The target is a nucleotidyltransferase family protein from Spirulina. Its site combines a partly hydrophobic, partly acidic helix with the preceding loop, a neighbouring strand and a second helix.

Target sequence: MINRTPHCLEIRPGLAIERDRLATLCQQWQIIKLELFGSVLRDDFHPTSDIDILATFHPTARITFFDLDQIESQLSPLLHNRPIDLTTRRAIEQSHNPIHRAAILNHTRLIYSL

Starting minibinder, 77 residues: PPKIRIAVKIDPDKVPEIEARRIYRQLKAFVKENNSSANFKIYVDDEAFVRDKDGNLYVVIEVDDEEIAKRFLEKVQ

The binder's first helix lies against target Phe65, while its loop from Lys41 to Glu47 follows target Arg62 to Phe65 and reaches Arg90. All structures and effects here come from computation, not from experiment. Each mutant is made from the running best, initially the starting design, and compared with it.

R21Y with D45L makes predicted binding far weaker. In the binder's first helix, Arg21 forms salt bridges with target Asp69 and Glu72, lies against Phe65 and Leu68, and hydrogen-bonds to the Leu86 backbone. Binder loop residue Asp45 pairs with target Arg62. The mutant has no reliable bound structure, plausibly because neither replacement carries a charge.

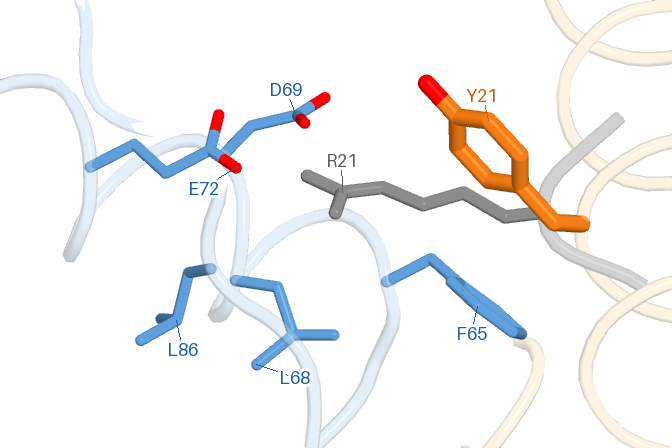
R21Y beside target Phe65, Asp69 and Glu72, with the old side chain gray, the new one orange and target residues blue. In every panel, a dashed line is a polar contact in that particular model; some don't hold up in repeat predictions, and the text doesn't count them.

V15E with E67D leaves predicted binding essentially unchanged. Binder loop residue Val15 touches target Ala91, whereas Glu15 rests against Ser95 and hydrogen-bonds to it, apparently an even trade. Binder position 67, in the second helix, makes no lasting contact either way. Neither mutation is kept.

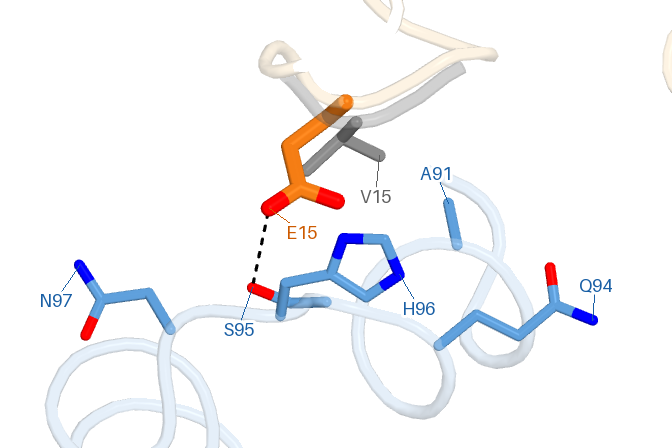
V15E near target Ala91, Gln94 and Ser95.

For K28L with R71E, the predicted effect is strongly negative. Lys28, in the binder's first helix, forms a salt bridge with target Asp69 that leucine cannot make. The mutant cannot be placed confidently. Since binder Arg71, in the second helix, has no steady target contact, the lost bridge is the likelier cause.

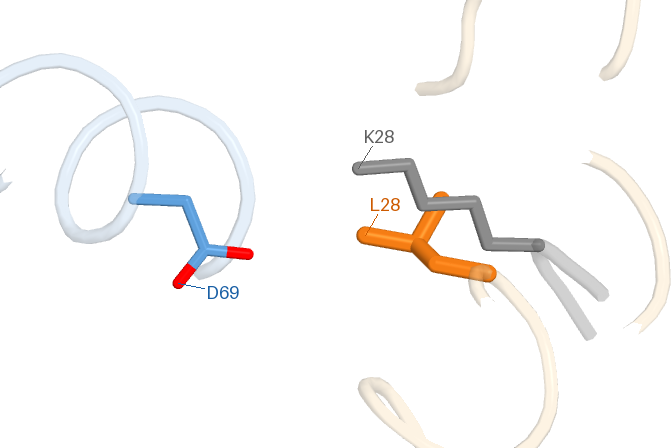
K28L with target Asp69.

The E17M, K41D mutant is predicted to bind more weakly. Glu17, early in the binder's first helix, hydrogen-bonds to the side chain and backbone of target Thr88. Methionine still touches Phe65 and Ala91 but loses those bonds, and binder Val15 leaves Ala91. In the binder loop, Asp41 keeps lysine's contact with target Thr64 and adds hydrogen bonds to it and the Phe66 backbone, while binder Asp46 gains one to Gln94. These gains apparently fail to compensate.

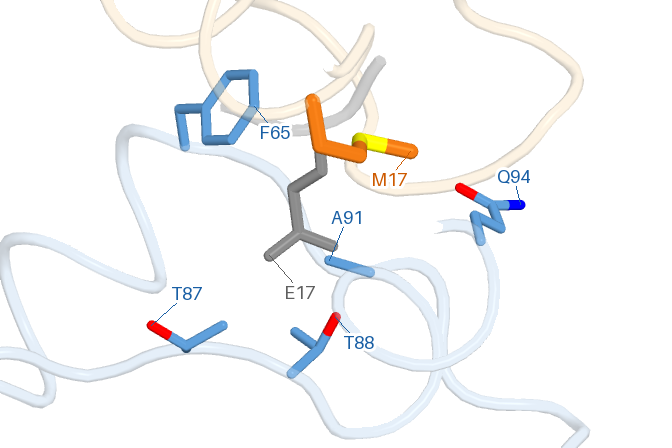
E17M near target Phe65, Thr88 and Ala91.

With E17P and Y43A, predicted binding is greatly reduced. Proline cannot reproduce the hydrogen bonds from binder Glu17 to target Thr88, and alanine removes the binder loop's Tyr43 ring from target Arg62 and Thr64. No dependable complex emerges, and either loss could be responsible.

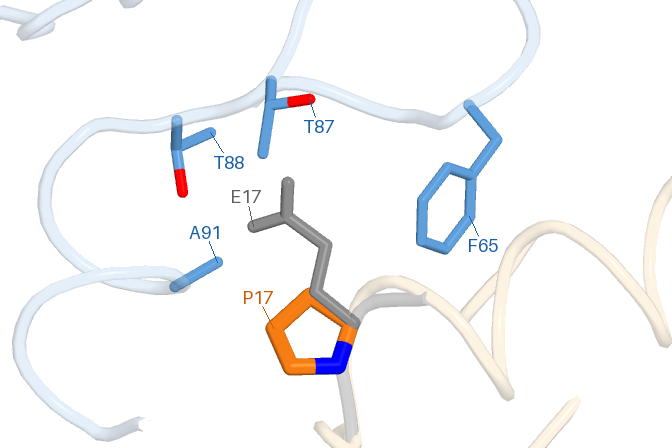
E17P, overlaid on the earlier design's pose, near target Phe65, Thr88 and Ala91.

Y43L with D45E gives much weaker predicted binding. Both binder loop positions originally engage target Arg62, tyrosine by packing and aspartate by charge. Leucine remains hydrophobic and glutamate remains acidic, so shape or reach may matter here, although the mutant's placement is too uncertain to show how.

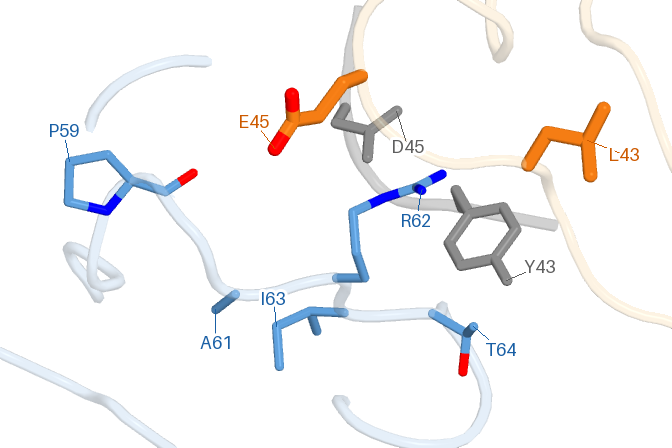
Y43L and D45E, overlaid on the earlier design's pose, near target Arg62, Ile63 and Thr64.

R21I with E47Y has a large negative predicted effect. Isoleucine lacks the length and charge that let binder Arg21 reach target Asp69, Glu72 and the Leu86 backbone. Tyrosine cannot maintain the salt bridge from binder loop residue Glu47 to target Arg62. With no trustworthy bound model, lost charge pairing remains a plausible explanation.

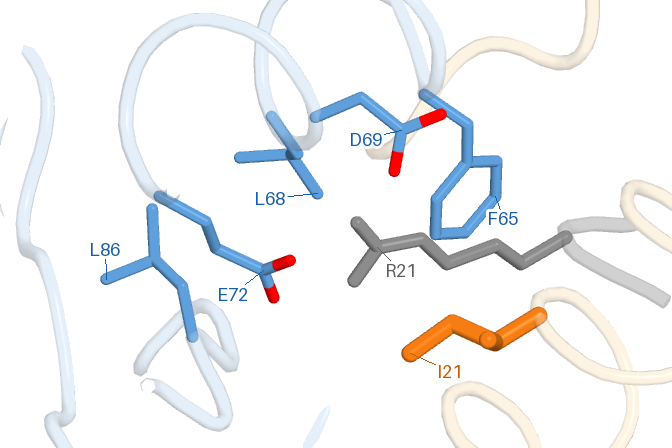
R21I beside target Asp69, Glu72 and Leu86.

The R21E, I42A mutant is predicted to bind far more weakly. Binder Glu21 retains only the contact with target Phe65 and brings a negative charge toward Asp69 and Glu72. In the binder loop, Ala42 preserves the backbone hydrogen bond to Phe65 but loses isoleucine's packing against it. Binder Arg25 picks up a salt bridge to Asp69, seemingly too little to offset these losses.

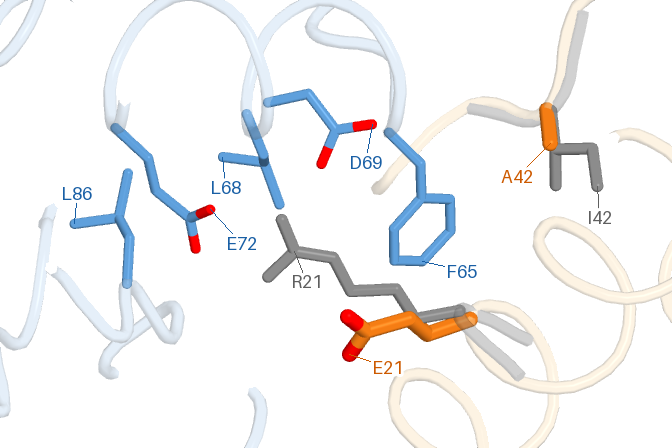
R21E and I42A near target Phe65, Asp69 and Glu72.

A20F with D46Q sharply reduces predicted binding. Ala20, in the binder's first helix, sits against target Phe65, where a bulky ring may not fit. Glutamine removes the charge that pairs binder loop residue Asp46 with target Arg90. The mutant finds no convincing placement, so crowding and charge loss cannot be separated.

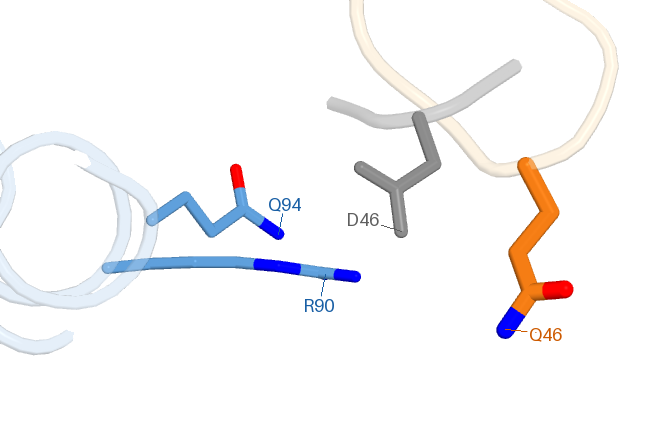
D46Q, overlaid on the earlier design's pose, with target Arg90 and Gln94.

For K41E with D45F, predicted binding is much weaker. Binder Lys41 originally touches target Thr64, and Asp45 pairs with target Arg62; the new contacts are uncertain. An earlier mutant with an acid at position 41 still docked, which points tentatively to the replacement of Asp45 by an uncharged ring.

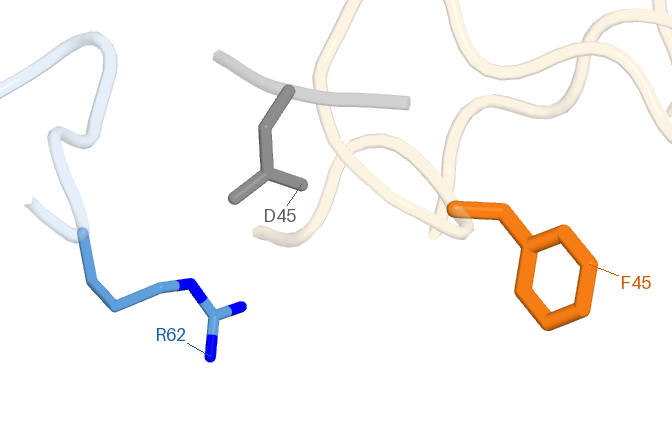
D45F, overlaid on the earlier design's pose, with target Arg62.

Combining R21Y with Y43W greatly reduces predicted binding. Binder Trp43 keeps the contacts with target Arg62 and Thr64 and adds Ile63, while binder Tyr24 now touches Asp69. Binder Tyr21, however, holds only Phe65, giving up arginine's salt bridges, Leu68 contact and Leu86 hydrogen bond. Extra packing elsewhere appears a poor substitute for that network.

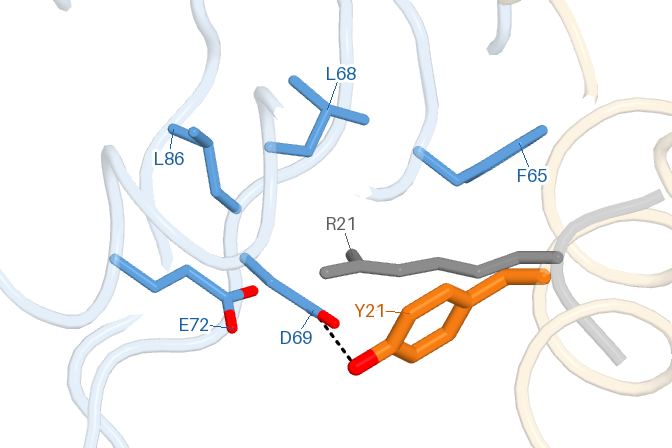
R21Y near target Phe65, Leu68, Asp69, Glu72 and Leu86.

The E17D, V44I mutant is predicted to bind more tightly. The shorter binder Asp17 leaves target Phe65 and Thr88, stays against Ala91, and gains a salt bridge with Arg90 and hydrogen bonds to Gln94. In the binder loop, Ile44 keeps valine's backbone bond to target Ile63 and its packing on Ile63, Thr64, Phe65 and Leu68, and the larger side chain also reaches Arg90. Binder Val15 shifts from Ala91 to Gln94, joined by Pro16, and binder Tyr24 meets Asp69, although Arg21 loses Leu68 and its Asp69 bridge. Closer engagement of the target helix bearing Arg90 and Gln94 probably outweighs those losses. Both mutations enter the running best.

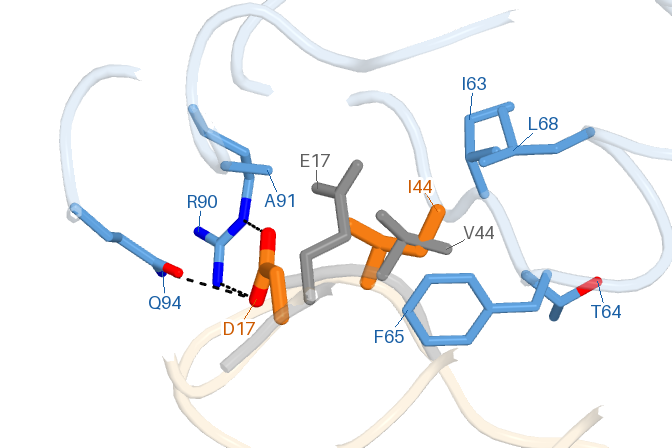
V44I and E17D with target Ile63, Phe65, Arg90 and Gln94.

With P12K and F49Y, predicted binding is improved. Binder loop residue Pro12 only grazes target His96, and Lys12 has no persistent contact. Position 49, in the binder's second strand, brushes target Arg90 with either ring. Binder Arg21 regains its packing against Leu68, but the contacts do not clearly explain the gain. Both mutations are carried forward.

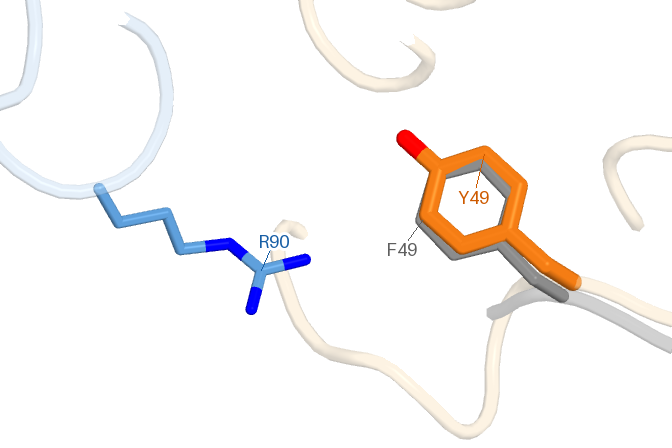
F49Y beside target Arg90.

D17E with N35G has a negative predicted effect. Binder Glu17 returns to target Phe65 and Thr88, giving up Arg90 and Gln94. Binder Pro16 also leaves Gln94, Ile44 trades Arg90 for target Phe57, and Arg21 regains Asp69 as Tyr24 loses it. Binder loop position 35 has no steady contact before or after, so the longer acid is the likelier cause.

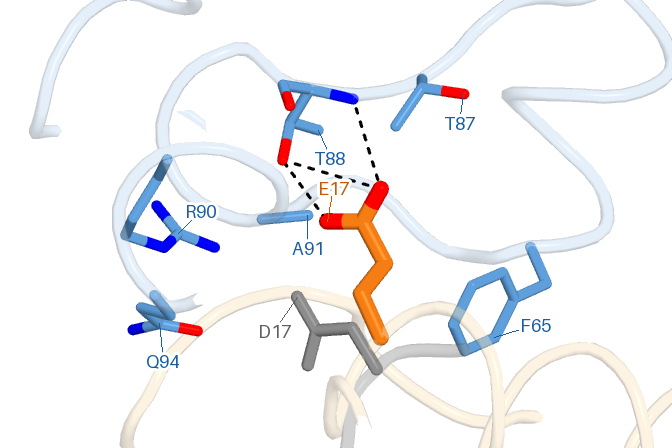
D17E among target Phe65, Thr88, Arg90 and Gln94.

P16T with I44D makes predicted binding far weaker. Pro16, at the start of the binder's first helix, rests on target Gln94, while binder Ile44 sits among target Ile63, Phe65 and Leu68. No reliable complex results. Burying a charge among those hydrophobic side chains is probably costly, though losing proline may contribute.

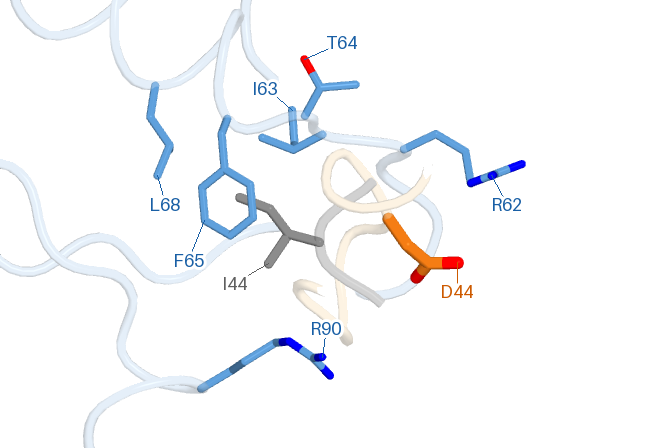
I44D, overlaid on the earlier design's pose, near target Ile63, Phe65, Leu68 and Arg90.

For D17E with R21W, predicted binding is reduced. Binder Glu17 again exchanges target Arg90 and Gln94 for Phe65 and Thr88, and binder Val15 and Pro16 lose Gln94. Binder Trp21 forfeits the Glu72 salt bridge but lies against target Phe65, Leu68, Asp69 and Glu72 and preserves the Leu86 backbone hydrogen bond. That may be why this mutant suffers less than others that replace Arg21.

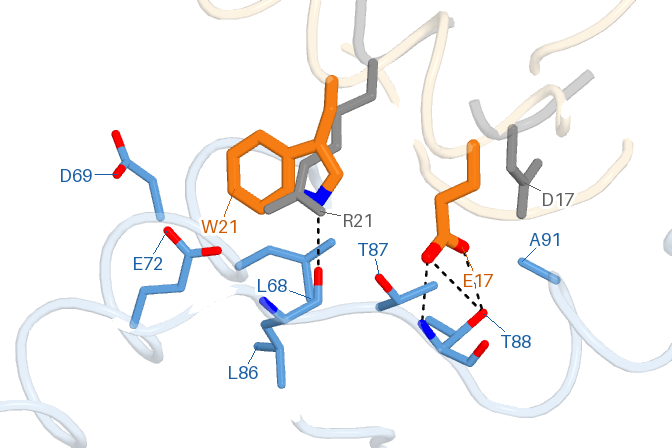
R21W and D17E near target Leu68, Glu72, Leu86 and Thr88.

The D17E, I44V mutant is predicted to bind more weakly. Restoring these starting residues recovers the hydrogen bonds to target Thr88 and the bridge from binder Arg21 to Asp69. However, both positions lose target Arg90, and binder residues 15 to 17 let go of Gln94. This supports the value of Asp17 and Ile44 as a pair without separating their contributions.

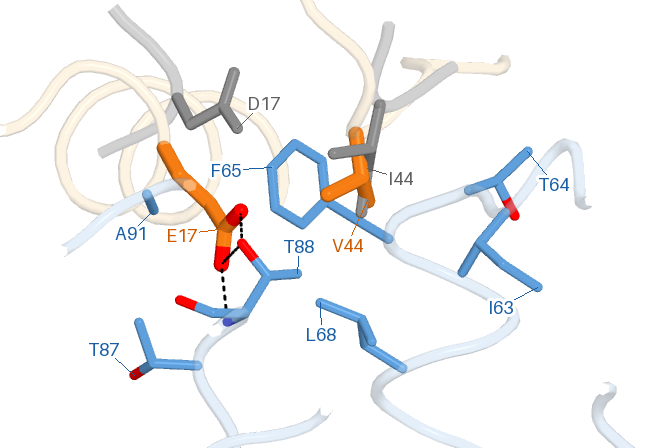
I44V and D17E with target Ile63, Phe65, Thr88 and Ala91.

For P16N with K28I, the predicted effect is strongly negative. The mutations remove the binder's proline ring from target Gln94 and its lysine charge from Asp69, and the bound arrangement becomes uncertain. Both mutants with a hydrophobic residue at position 28 fare badly, suggesting that the salt bridge matters, though neither isolates it.

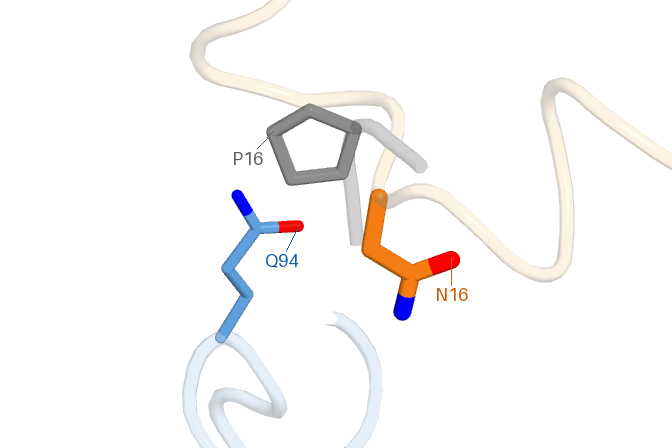
P16N beside target Gln94.

R21I with K41H leaves predicted binding much weaker. Isoleucine cannot supply binder Arg21's salt bridge to target Glu72 or its hydrogen bond to Leu86, and histidine replaces the binder lysine lying against Thr64. The mutant cannot be positioned reliably, but the result fits the other losses of Arg21.

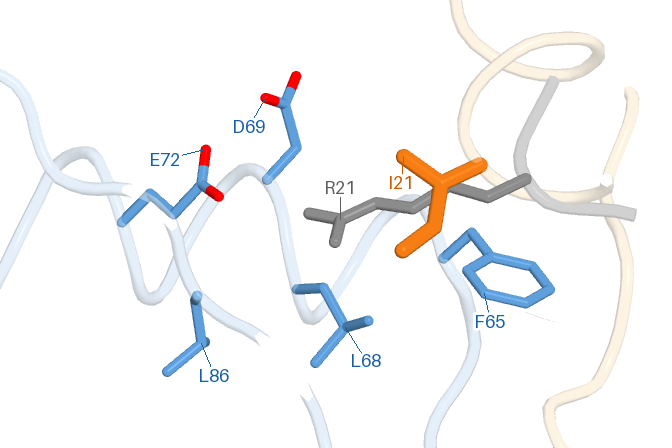
R21I near target Phe65, Leu68, Glu72 and Leu86.

The best design overall carries P12K, E17D, V44I and F49Y. Its predicted binding is far stronger than that of the starting design, and its interface is modelled with confidence.

Final sequence: PPKIRIAVKIDKDKVPDIEARRIYRQLKAFVKENNSSANFKIYIDDEAYVRDKDGNLYVVIEVDDEEIAKRFLEKVQ

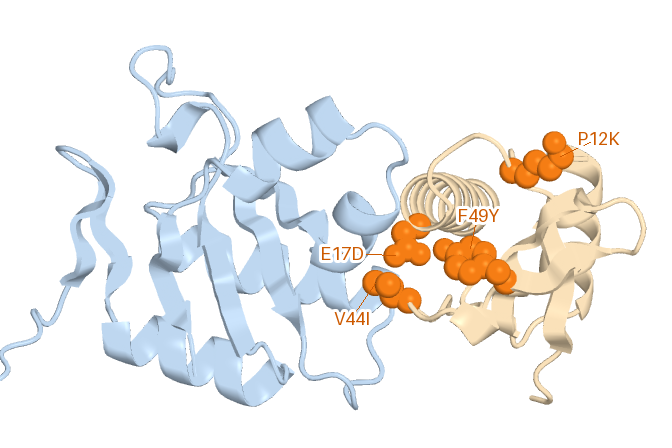
The final complex, with the target pale blue, the binder pale orange and side chains that differ from the start as orange spheres.

The predictions favor a binder that surrounds target Phe65 with close packing and matches the charges around it. On the binder's first helix, this means a small Ala20 and an aromatic Tyr24 against Phe65, a long, positive Arg21 reaching target Glu72 and the Leu86 backbone, and Lys28 pairing with Asp69. A short acid at binder position 17, directed at target Arg90 and Gln94, is preferred to a longer one, with binder Val15 and Pro16 packing alongside.

In the binder loop, the favored arrangement has hydrophobic Ile42 and Ile44 making backbone hydrogen bonds to target Phe65 and Ile63, Tyr43 lying against Arg62 and Thor64, and Asp45 and Asp46 pairing with target Arg62 and Arg90. Because the mutations come in pairs, these individual preferences remain inferences. Taken together, the predictions argue against removing those charge partners, crowding binder position 20, trimming the side chains at 42 and 43, or placing a charge at 44.